Designing a minibinder against the UPF0122 protein CVV04_02905

Our target is the UPF0122 protein CVV04_02905 from Firmicutes bacterium HGW-Firmicutes-9, or possibly one domain of it: MDRLVELGQLMDWYGAFLTERQRSLVRQYAYEDCSLGEIAEREGISRQAVRDAILTAETELKNMESKLNLIETNEKLRVLIEQLDNTQLNEAQKDLLRQIRELVSEEEDGV

We start from this 72-residue minibinder: MSRRERLARRLIRQWFLFLRFFLEQLALFLKSDDGDGGDGDDDGDERQREAREIVERALDYFDEAFDRFERA

A model of the two together, with the target as the first chain:
Amino acid sequence: MDRLVELGQLMDWYGAFLTERQRSLVRQYAYEDCSLGEIAEREGISRQAVRDAILTAETELKNMESKLNLIETNEKLRVLIEQLDNTQLNEAQKDLLRQIRELVSEEEDGV
Amino acid sequence: MSRRERLARRLIRQWFLFLRFFLEQLALFLKSDDGDGGDGDDDGDERQREAREIVERALDYFDEAFDRFERA
Repeated sequence: MDRLVELGQLMDWYGAFLTERQRSLVRQYAYEDCSLGEIAEREGISRQAVRDAILTAETELKNMESKLNLIETNEKLRVLIEQLDNTQLNEAQKDLLRQIRELVSEEEDGV
Repeated sequence: MSRRERLARRLIRQWFLFLRFFLEQLALFLKSDDGDGGDGDDDGDERQREAREIVERALDYFDEAFDRFERA
């Protein structure tokens, strides 16, 4: 569960760097909750080939996070921005905060 | 670099630039609201100082992260 949650986060931020085939396999595995066997049957390849392809994609996604740090950056900014709820902002400042929150929200990346 | 990678990097850069723009505008509004017009009450001044400090820390961390992104 934690691995699939992490893989989903990596896909949300870095999926555009993957090939369409890699994205399709990871999406089936992480988002659609398909077993490796189900994916293998759909794709017409062995279960081991599916596992290897997903592992390769996951490794590439993790490598991108190690270099770019976007998930960590987004998390740290979100924590700081949430602390602004404990302050008093006027109406214009709240509008700006709302815009900032939408940019650091995990909910924006519909495919 | 492939076309897909260039597009992905451009979208990420756009995210950084929008985020910086709004953080900088918030910082300016917090600075302007603090000193303009004379008297603030004590609670209002402290809350505004807290908000400015939070935004400044966010901008500092943002600048470090953006520099890492540009170098990558």

The site is a long, mostly helical surface. The binder's first helix runs from the target's Ala16 and Phe17, past Leu70, to Leu103, Ile100 and Leu96. Its second helix follows the target's residues from Gln88 back to Asn69.

Every structure and binding outcome here is computed, and none is measured. Each trial mutates the best binder so far, which we call the template, and only a predicted improvement is carried forward.

We begin with Y61E, on the second helix. The binder's Tyr61 hydrogen bonds to the target's Thr73 and lies against Lys76 and Leu77. The variant gives a large gain in predicted affinity and becomes the template. Glu61 trades those contacts for a salt bridge with Lys76, so an acid probably suits this lysine better than a ring does. Contacts also shift elsewhere, with the binder's Arg68 reaching the target's Lys67 and Leu68.

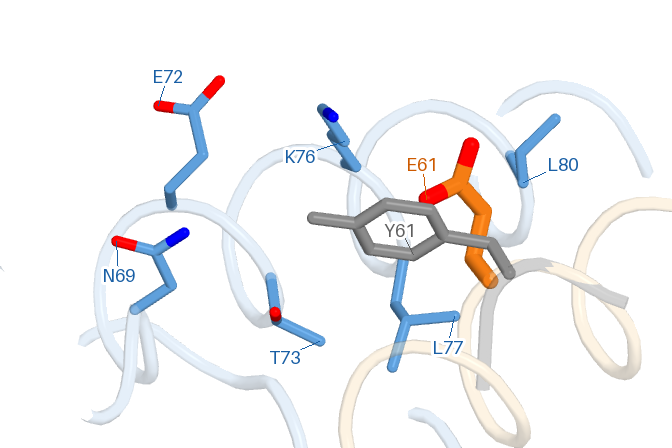
Y61E beside the target's Thr73, Lys76 and Leu77, with the old side chain gray, the new one orange and the target blue. Each close-up shows one of several predicted models, with close polar atoms joined by dashes; the text counts only contacts that most of the models share.

Trial 2 is L23V/Q25W/L26N/R57Y. The three first-helix residues cover the target's Gln93, Leu96 and Ile100, while Arg57 rests on its Leu80. The predicted verdict is a severely impaired binder, with no reliable placement on the target. Shortening one leucine and making another polar may weaken the nonpolar contact, but we cannot separate the four mutations.

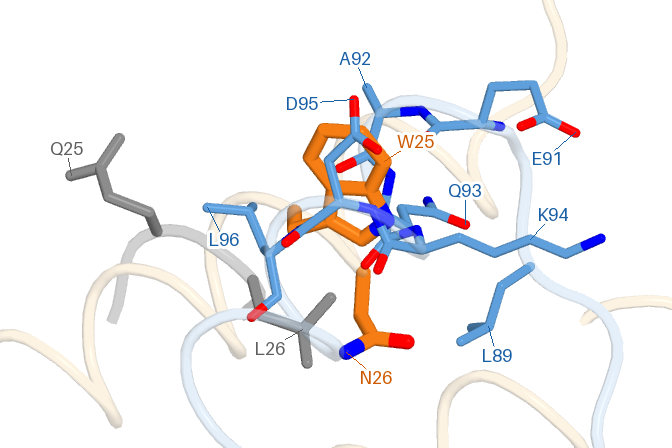
L26N and Q25W, overlaid on the earlier pose, near the target's Gln93 and Leu96.

Next comes I54L. This second-helix isoleucine touches the target's Leu80, Gln83 and Leu84. The resulting binder is predicted to grip less firmly than the template. Leu54 keeps Gln83 and Leu84 but loses Leu80, presumably because moving the side chain's branch point changes where its bulk sits.

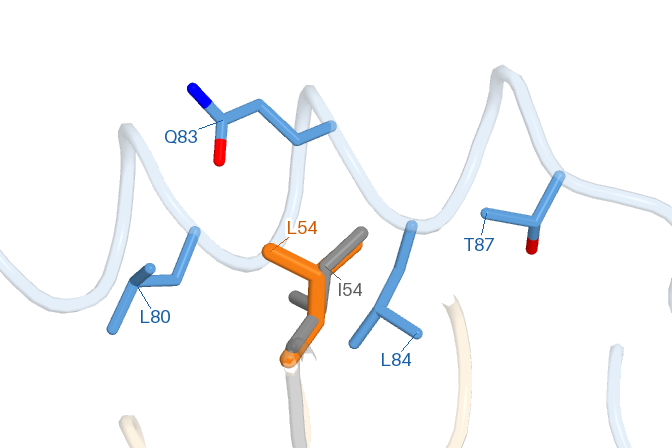
I54L with the target's Leu80, Gln83 and Leu84.

Trial 4 combines I12T/F16W/L26W/R47L. Ile12 and Phe16 share the target's Leu70, and Leu26 meets its Gln93, Leu96 and Ile100. Arg47 lies along the target's Thr87 and Gln88 and hydrogen bonds to the Asn86 backbone. These mutations badly compromise predicted affinity, and no trustworthy complex emerges. The tryptophans may be too bulky, or threonine too small and polar.

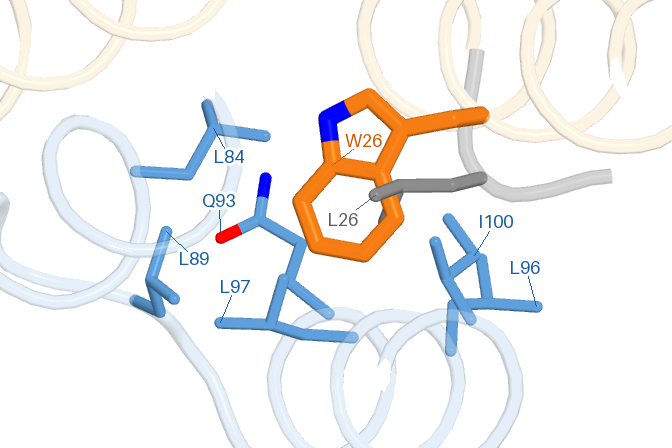
L26W among the target's Gln93, Leu96 and Ile100.

Now take R4P. Near the start of the first helix, Arg4 hydrogen bonds to the backbone of the target's Phe17 and Leu18. Under this mutation, computed affinity moves sharply downward, and the binder's position becomes uncertain. Proline cannot donate those hydrogen bonds and also constrains the backbone, and either could matter.

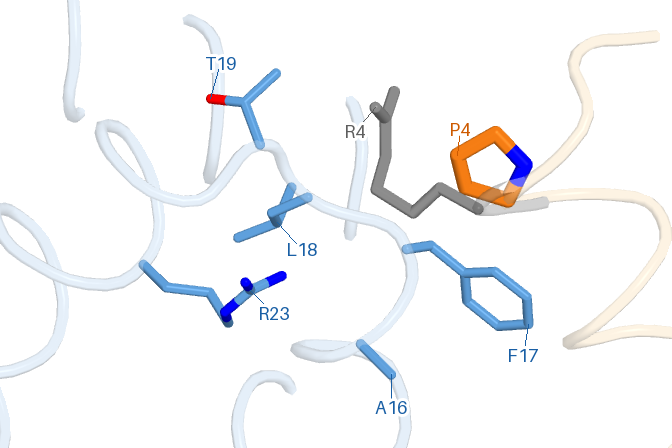
R4P near the target's Phe17, Leu18 and Thr19.

Trial 6 is F22L. In the middle of the first helix, Phe22 spans the target's Leu96, Gln99, Ile100 and Leu103. It would seem that the mutation leaves predicted affinity far lower. Leu22 still reaches Gln99 and Ile100 but misses both leucines. In this template, the ring's breadth appears to matter more than hydrophobicity alone.

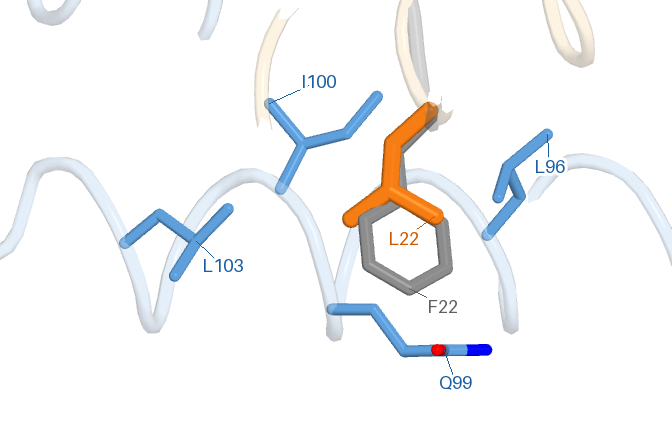
F22L facing the target's Leu96, Gln99, Ile100 and Leu103.

We turn to F16T, where the first-helix phenylalanine rests on the target's Leu70. The variant shows a large loss of predicted affinity, with no dependable bound arrangement. Threonine is short, partly polar and less comfortable in a helix, so it probably cannot cover that leucine as the ring does.

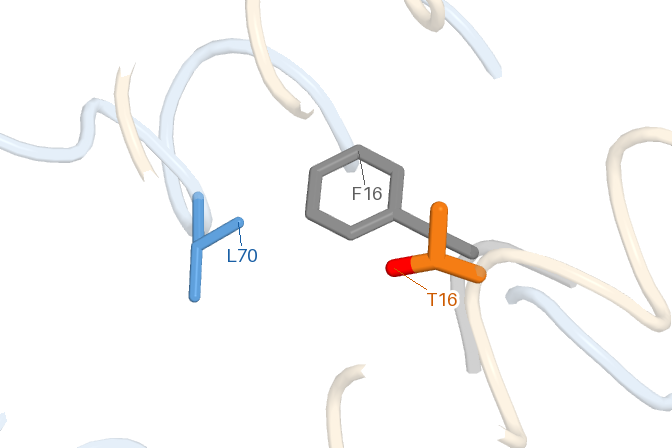
F16T beside the target's Leu70.

Trial 8 is L26K/F62Y/A65E/A72L. Leu26 sits against the target's Leu96 and Ile100, and Ala65 against its Thr73. Phe62 and Ala72 only graze the target's Leu77 and Leu68, respectively. The computed verdict is a much weaker binder that cannot be placed with confidence. Lysine among nonpolar side chains is one suspect, though it is not tested alone.

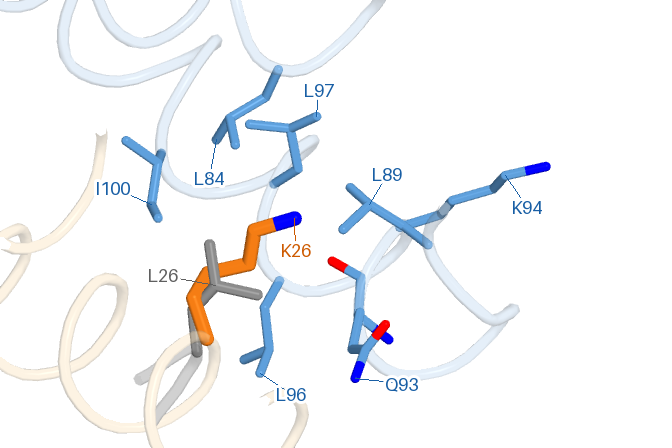
L26K, overlaid on the earlier pose, near the target's Gln93, Leu96 and Ile100.

Next is A8F/E50S/V55W/R68I. Ala8 sits close to the target's Ala16 and Phe17. On the second helix, Glu50 meets the target's Thr87, Val55 its Leu84, and Arg68 the stretch from Lys67 to Asn69. This binder is expected to hold on far less firmly, and its pose is unresolved. Large rings replacing two small side chains could crowd the interface.

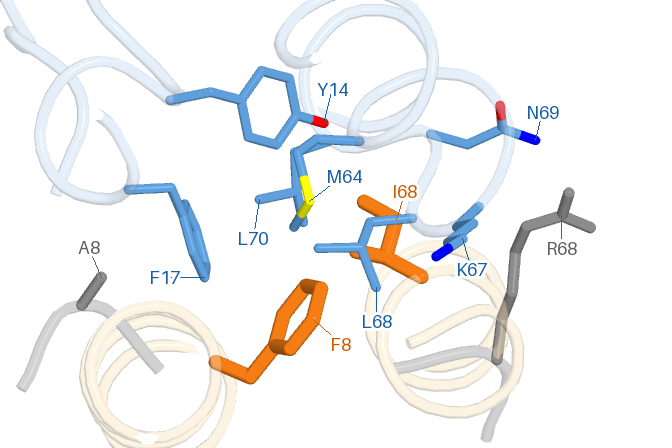
A8F and R68I, overlaid on the earlier pose, with the target's Phe17, Lys67, Leu68 and Asn69.

Trial 10 tries F22M, again replacing the ring that spans the target's Leu96, Gln99, Ile100 and Leu103. The mutation greatly reduces modelled affinity and leaves no credible docking. Methionine is long but narrow and flexible, so, like leucine, it may be a poor substitute for a flat ring in these surroundings.

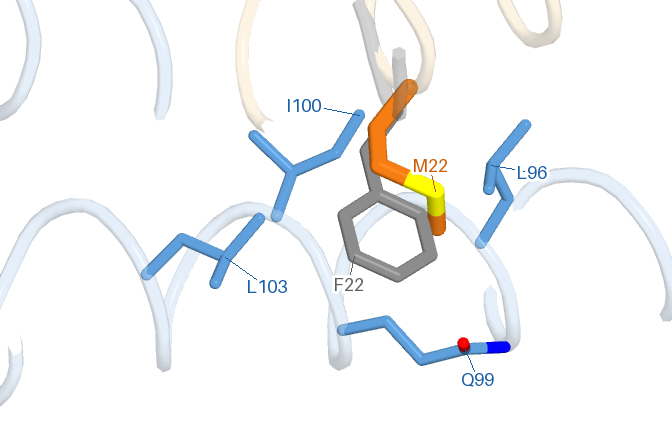
F22M opposite the target's Leu96, Gln99, Ile100 and Leu103.

Trial 11 brings F18P/F22N/R47N/A72L. Phe18 touches the target's Leu103, next to the patch under Phe22. Arg47 hydrogen bonds to the target's Asn86 backbone, and the terminal Ala72 just brushes its Leu68. Under these mutations, predicted affinity moves upward, and all four enter the template.

Pro18 still touches Leu103, while Asn22 keeps only Ile100. Asn47 hydrogen bonds to the target's Gln88 backbone, and Leu72 settles against its Met64 and Leu68. The start of the first helix also rearranges. Arg3 meets the target's Phe17 and forms a salt bridge with its Glu60, and Arg6 takes over backbone hydrogen bonding from Arg4. Perhaps proline reshapes the helix so that these contacts make up for losing Phe22, but no single mutation can take the credit.

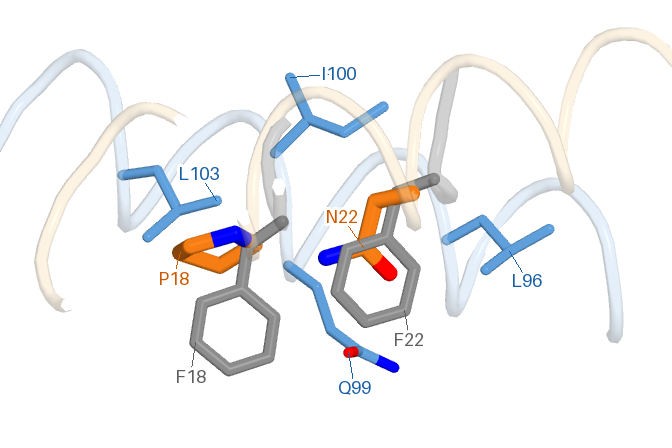
F22N and F18P along the target's Leu96, Gln99, Ile100 and Leu103.

Trial 12 is R3Y/R6L/W15Q/R68F. Arg3 pairs with the target's Glu60, and Arg6 hydrogen bonds to its Ala16 and Leu18 backbone. Trp15 nestles among the target's Trp13, Leu70, Asn74 and Leu77, while Arg68 hydrogen bonds to its Thr73 and Leu68 backbone. Predicted affinity appears to end up far lower, with no convincing complex. Stripping polar contacts from both ends and a ring from the middle is probably too much.

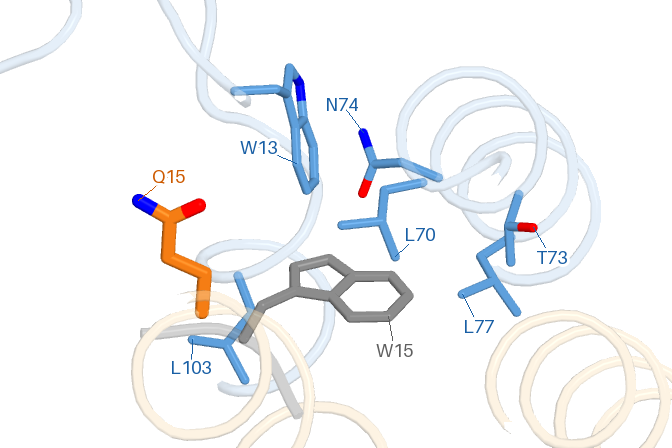
W15Q among the target's Trp13, Leu70, Asn74 and Leu77.

Consider R3K/L11Q/N47R/A51L. Arg3 holds the target's Glu60, Leu11 touches its Leu70, and Asn47 and Ala51 lie by its Thr87. The variant brings a large predicted loss of affinity. Leu51 adds contact with the target's Leu84, but Lys3 finds no stable partner, Gln11 leaves Leu70, and Arg47 lacks the bond to Gln88. The binder's Arg6 also loses its backbone bonds. These losses likely outweigh the added packing.

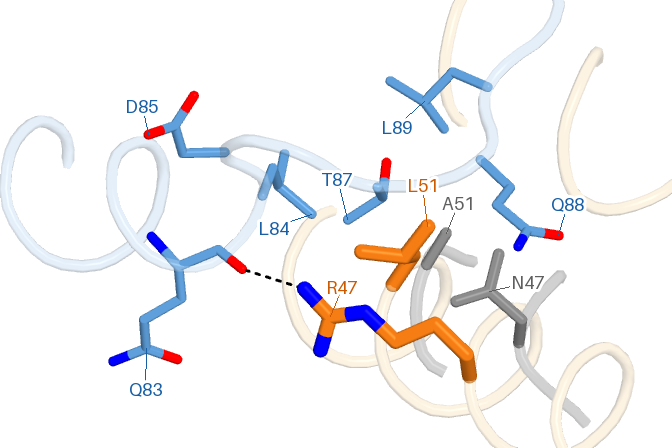
A51L and N47R near the target's Leu84, Thr87 and Gln88.

Trial 14 is W15T alone. The tryptophan contacts the target's Trp13, Leu70 and Leu77 and hydrogen bonds to its Asn74. The verdict is a greatly impaired binder in the prediction, with no well-defined pose. An indole offers both a broad nonpolar face and a hydrogen bond donor, and threonine is probably too short to supply either here.

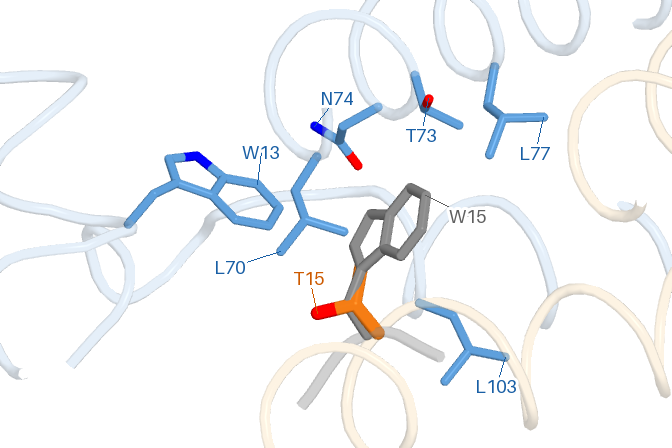
W15T with the target's Trp13, Leu70, Asn74 and Leu77.

Then we have R6K/L19M/L23F/F69L. Arg6 bonds to the target's backbone, Leu19 touches its Leu103, Leu23 its Ile100, and Phe69 skims its Leu68. The modelled grip is much weaker than the template's. All three nonpolar replacements make contact, and Met19 even adds the target's Val104. However, Lys6 has no lasting contact, and the binder's Arg3 loses its salt bridge. The trouble may lie there, since lysine keeps arginine's charge without its hydrogen bonding geometry.

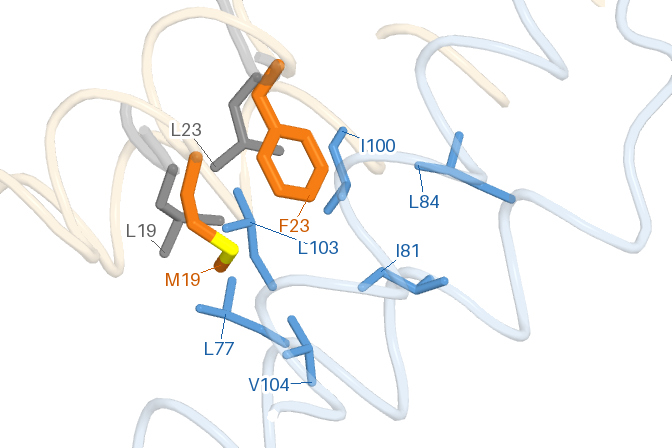
L19M and L23F facing the target's Ile100, Leu103 and Val104.

Trial 16 is F16L, at the ring that still rests on the target's Leu70. The mutation lowers predicted affinity. Leu16 makes no consistent contact with the target, and farther away the binder's Arg3 lets go of the target's Phe17 and Glu60. Together with the threonine result, this suggests that the position needs phenylalanine's reach, which may also help seat the helix.

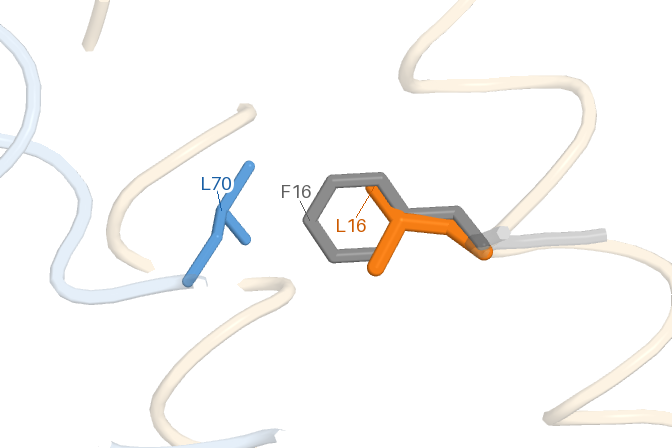
F16L next to the target's Leu70.

We revisit I54L on the current template, where Ile54 again touches the target's Leu80, Gln83 and Leu84. Under this mutation, computed affinity hardly moves, and the template keeps isoleucine. Leucine loses Leu80 just as before, so that contact cannot by itself set the outcome. The contacts do not explain why the two templates respond differently.

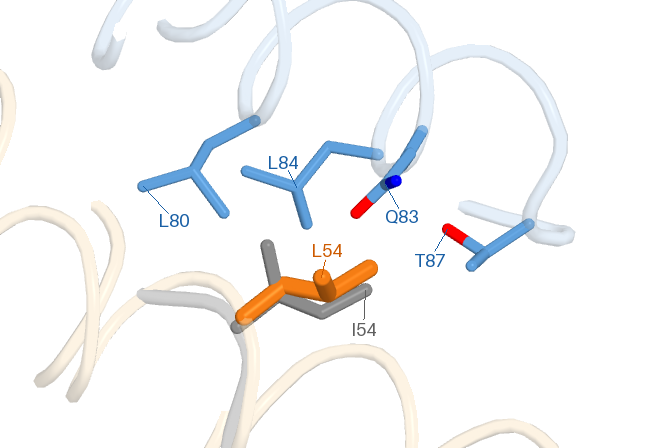
I54L against the target's Leu80, Gln83 and Leu84.

Trial 18 is L19R/F29Y/L30F/R68A. Leu19 touches the target's Leu103. Phe29 lies on the target's Ala92 and Leu96, Leu30 is only just within reach of its Leu89 and Gln93, and Arg68 bonds to its Thr73 and Leu68 backbone. These changes seem to leave predicted affinity much lower, and the placement is unreliable. A charge facing Leu103 and the loss of Arg68's bonds are both plausible causes.

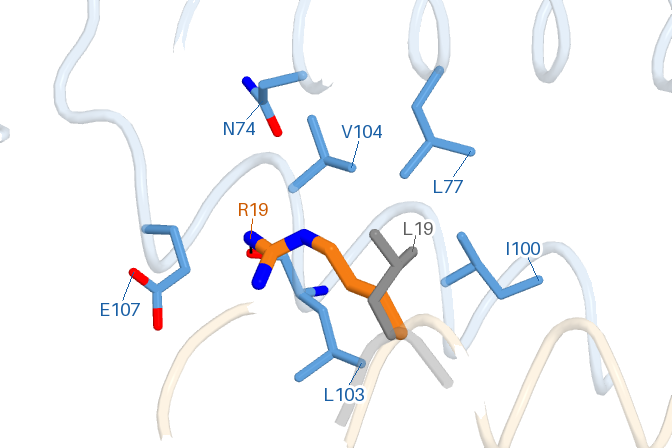
L19R near the target's Ile100, Leu103 and Val104.

Trial 19 is L11I/Q25L/R57E/A58L. Leu11 touches the target's Leu70, Gln25 its Leu96 and Arg57 its Leu80, while Ala58 makes only slight contact with its Leu77 and Leu80. The variant gives a loss in predicted affinity. The first three positions keep their partners, and Leu58 packs more fully. Yet the binder's Arg3 loses the target's Glu60, and Arg6 its bond to Leu18. Filling space on the second helix may shift the binder, though the cause is not isolated.

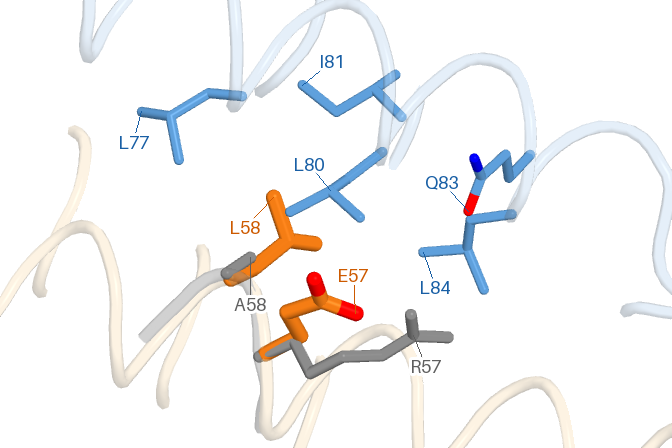
A58L and R57E beside the target's Leu77, Leu80 and Gln83.

The best design overall comes from trial 11 and carries F18P/F22N/R47N/Y61E/A72L. It is predicted to bind far better than the starting design, with a confidently modelled interface: MSRRERLARRLIRQWFLPLRFNLEQLALFLKSDDGDGGDGDDDGDENQREAREIVERALDEFDEAFDRFERL

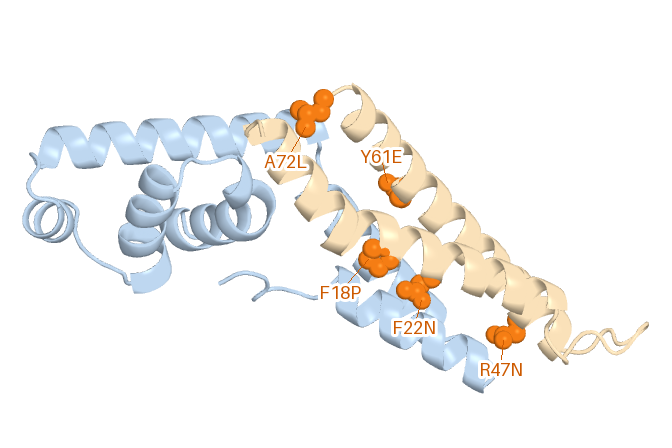
The final complex, with the target pale blue, the binder pale orange and the side chains that differ from the start as orange spheres.

So what does this target want? The predictions favor large aromatic side chains in the middle of the first helix, with Trp15 among the target's Trp13, Leu70, Asn74 and Leu77, and Phe16 on its Leu70. Farther along, the best design keeps leucines at 19, 23 and 26 and phenylalanine at 29 against the target's nonpolar strip from Leu103 to Ala92, though these are changed only in groups. Position 22 depends on context. Phenylalanine beats leucine and methionine, while asparagine succeeds in company with Pro18, Asn47 and Leu72.

On the second helix, the predictions favor glutamate over tyrosine at 61, facing the target's Lys76, although the salt bridge is not present in every model. Isoleucine at 54, over the target's Leu80 and Leu84, does at least as well as leucine. With less direct evidence, they also favor Arg3 by the target's Glu60, Arg6 on its Ala16 and Leu18 backbone, Asn47 at its Gln88, Arg68 at its Thr73, and Leu72 on its Met64 and Leu68.

The predictions argue against shrinking the rings at 15 and 16, and against proline at 4 where that arginine bonds to the target's backbone. More tentatively, they discourage charges facing the nonpolar strip, lysine in place of the N-terminal arginines, and added bulk that comes at the cost of existing polar contacts.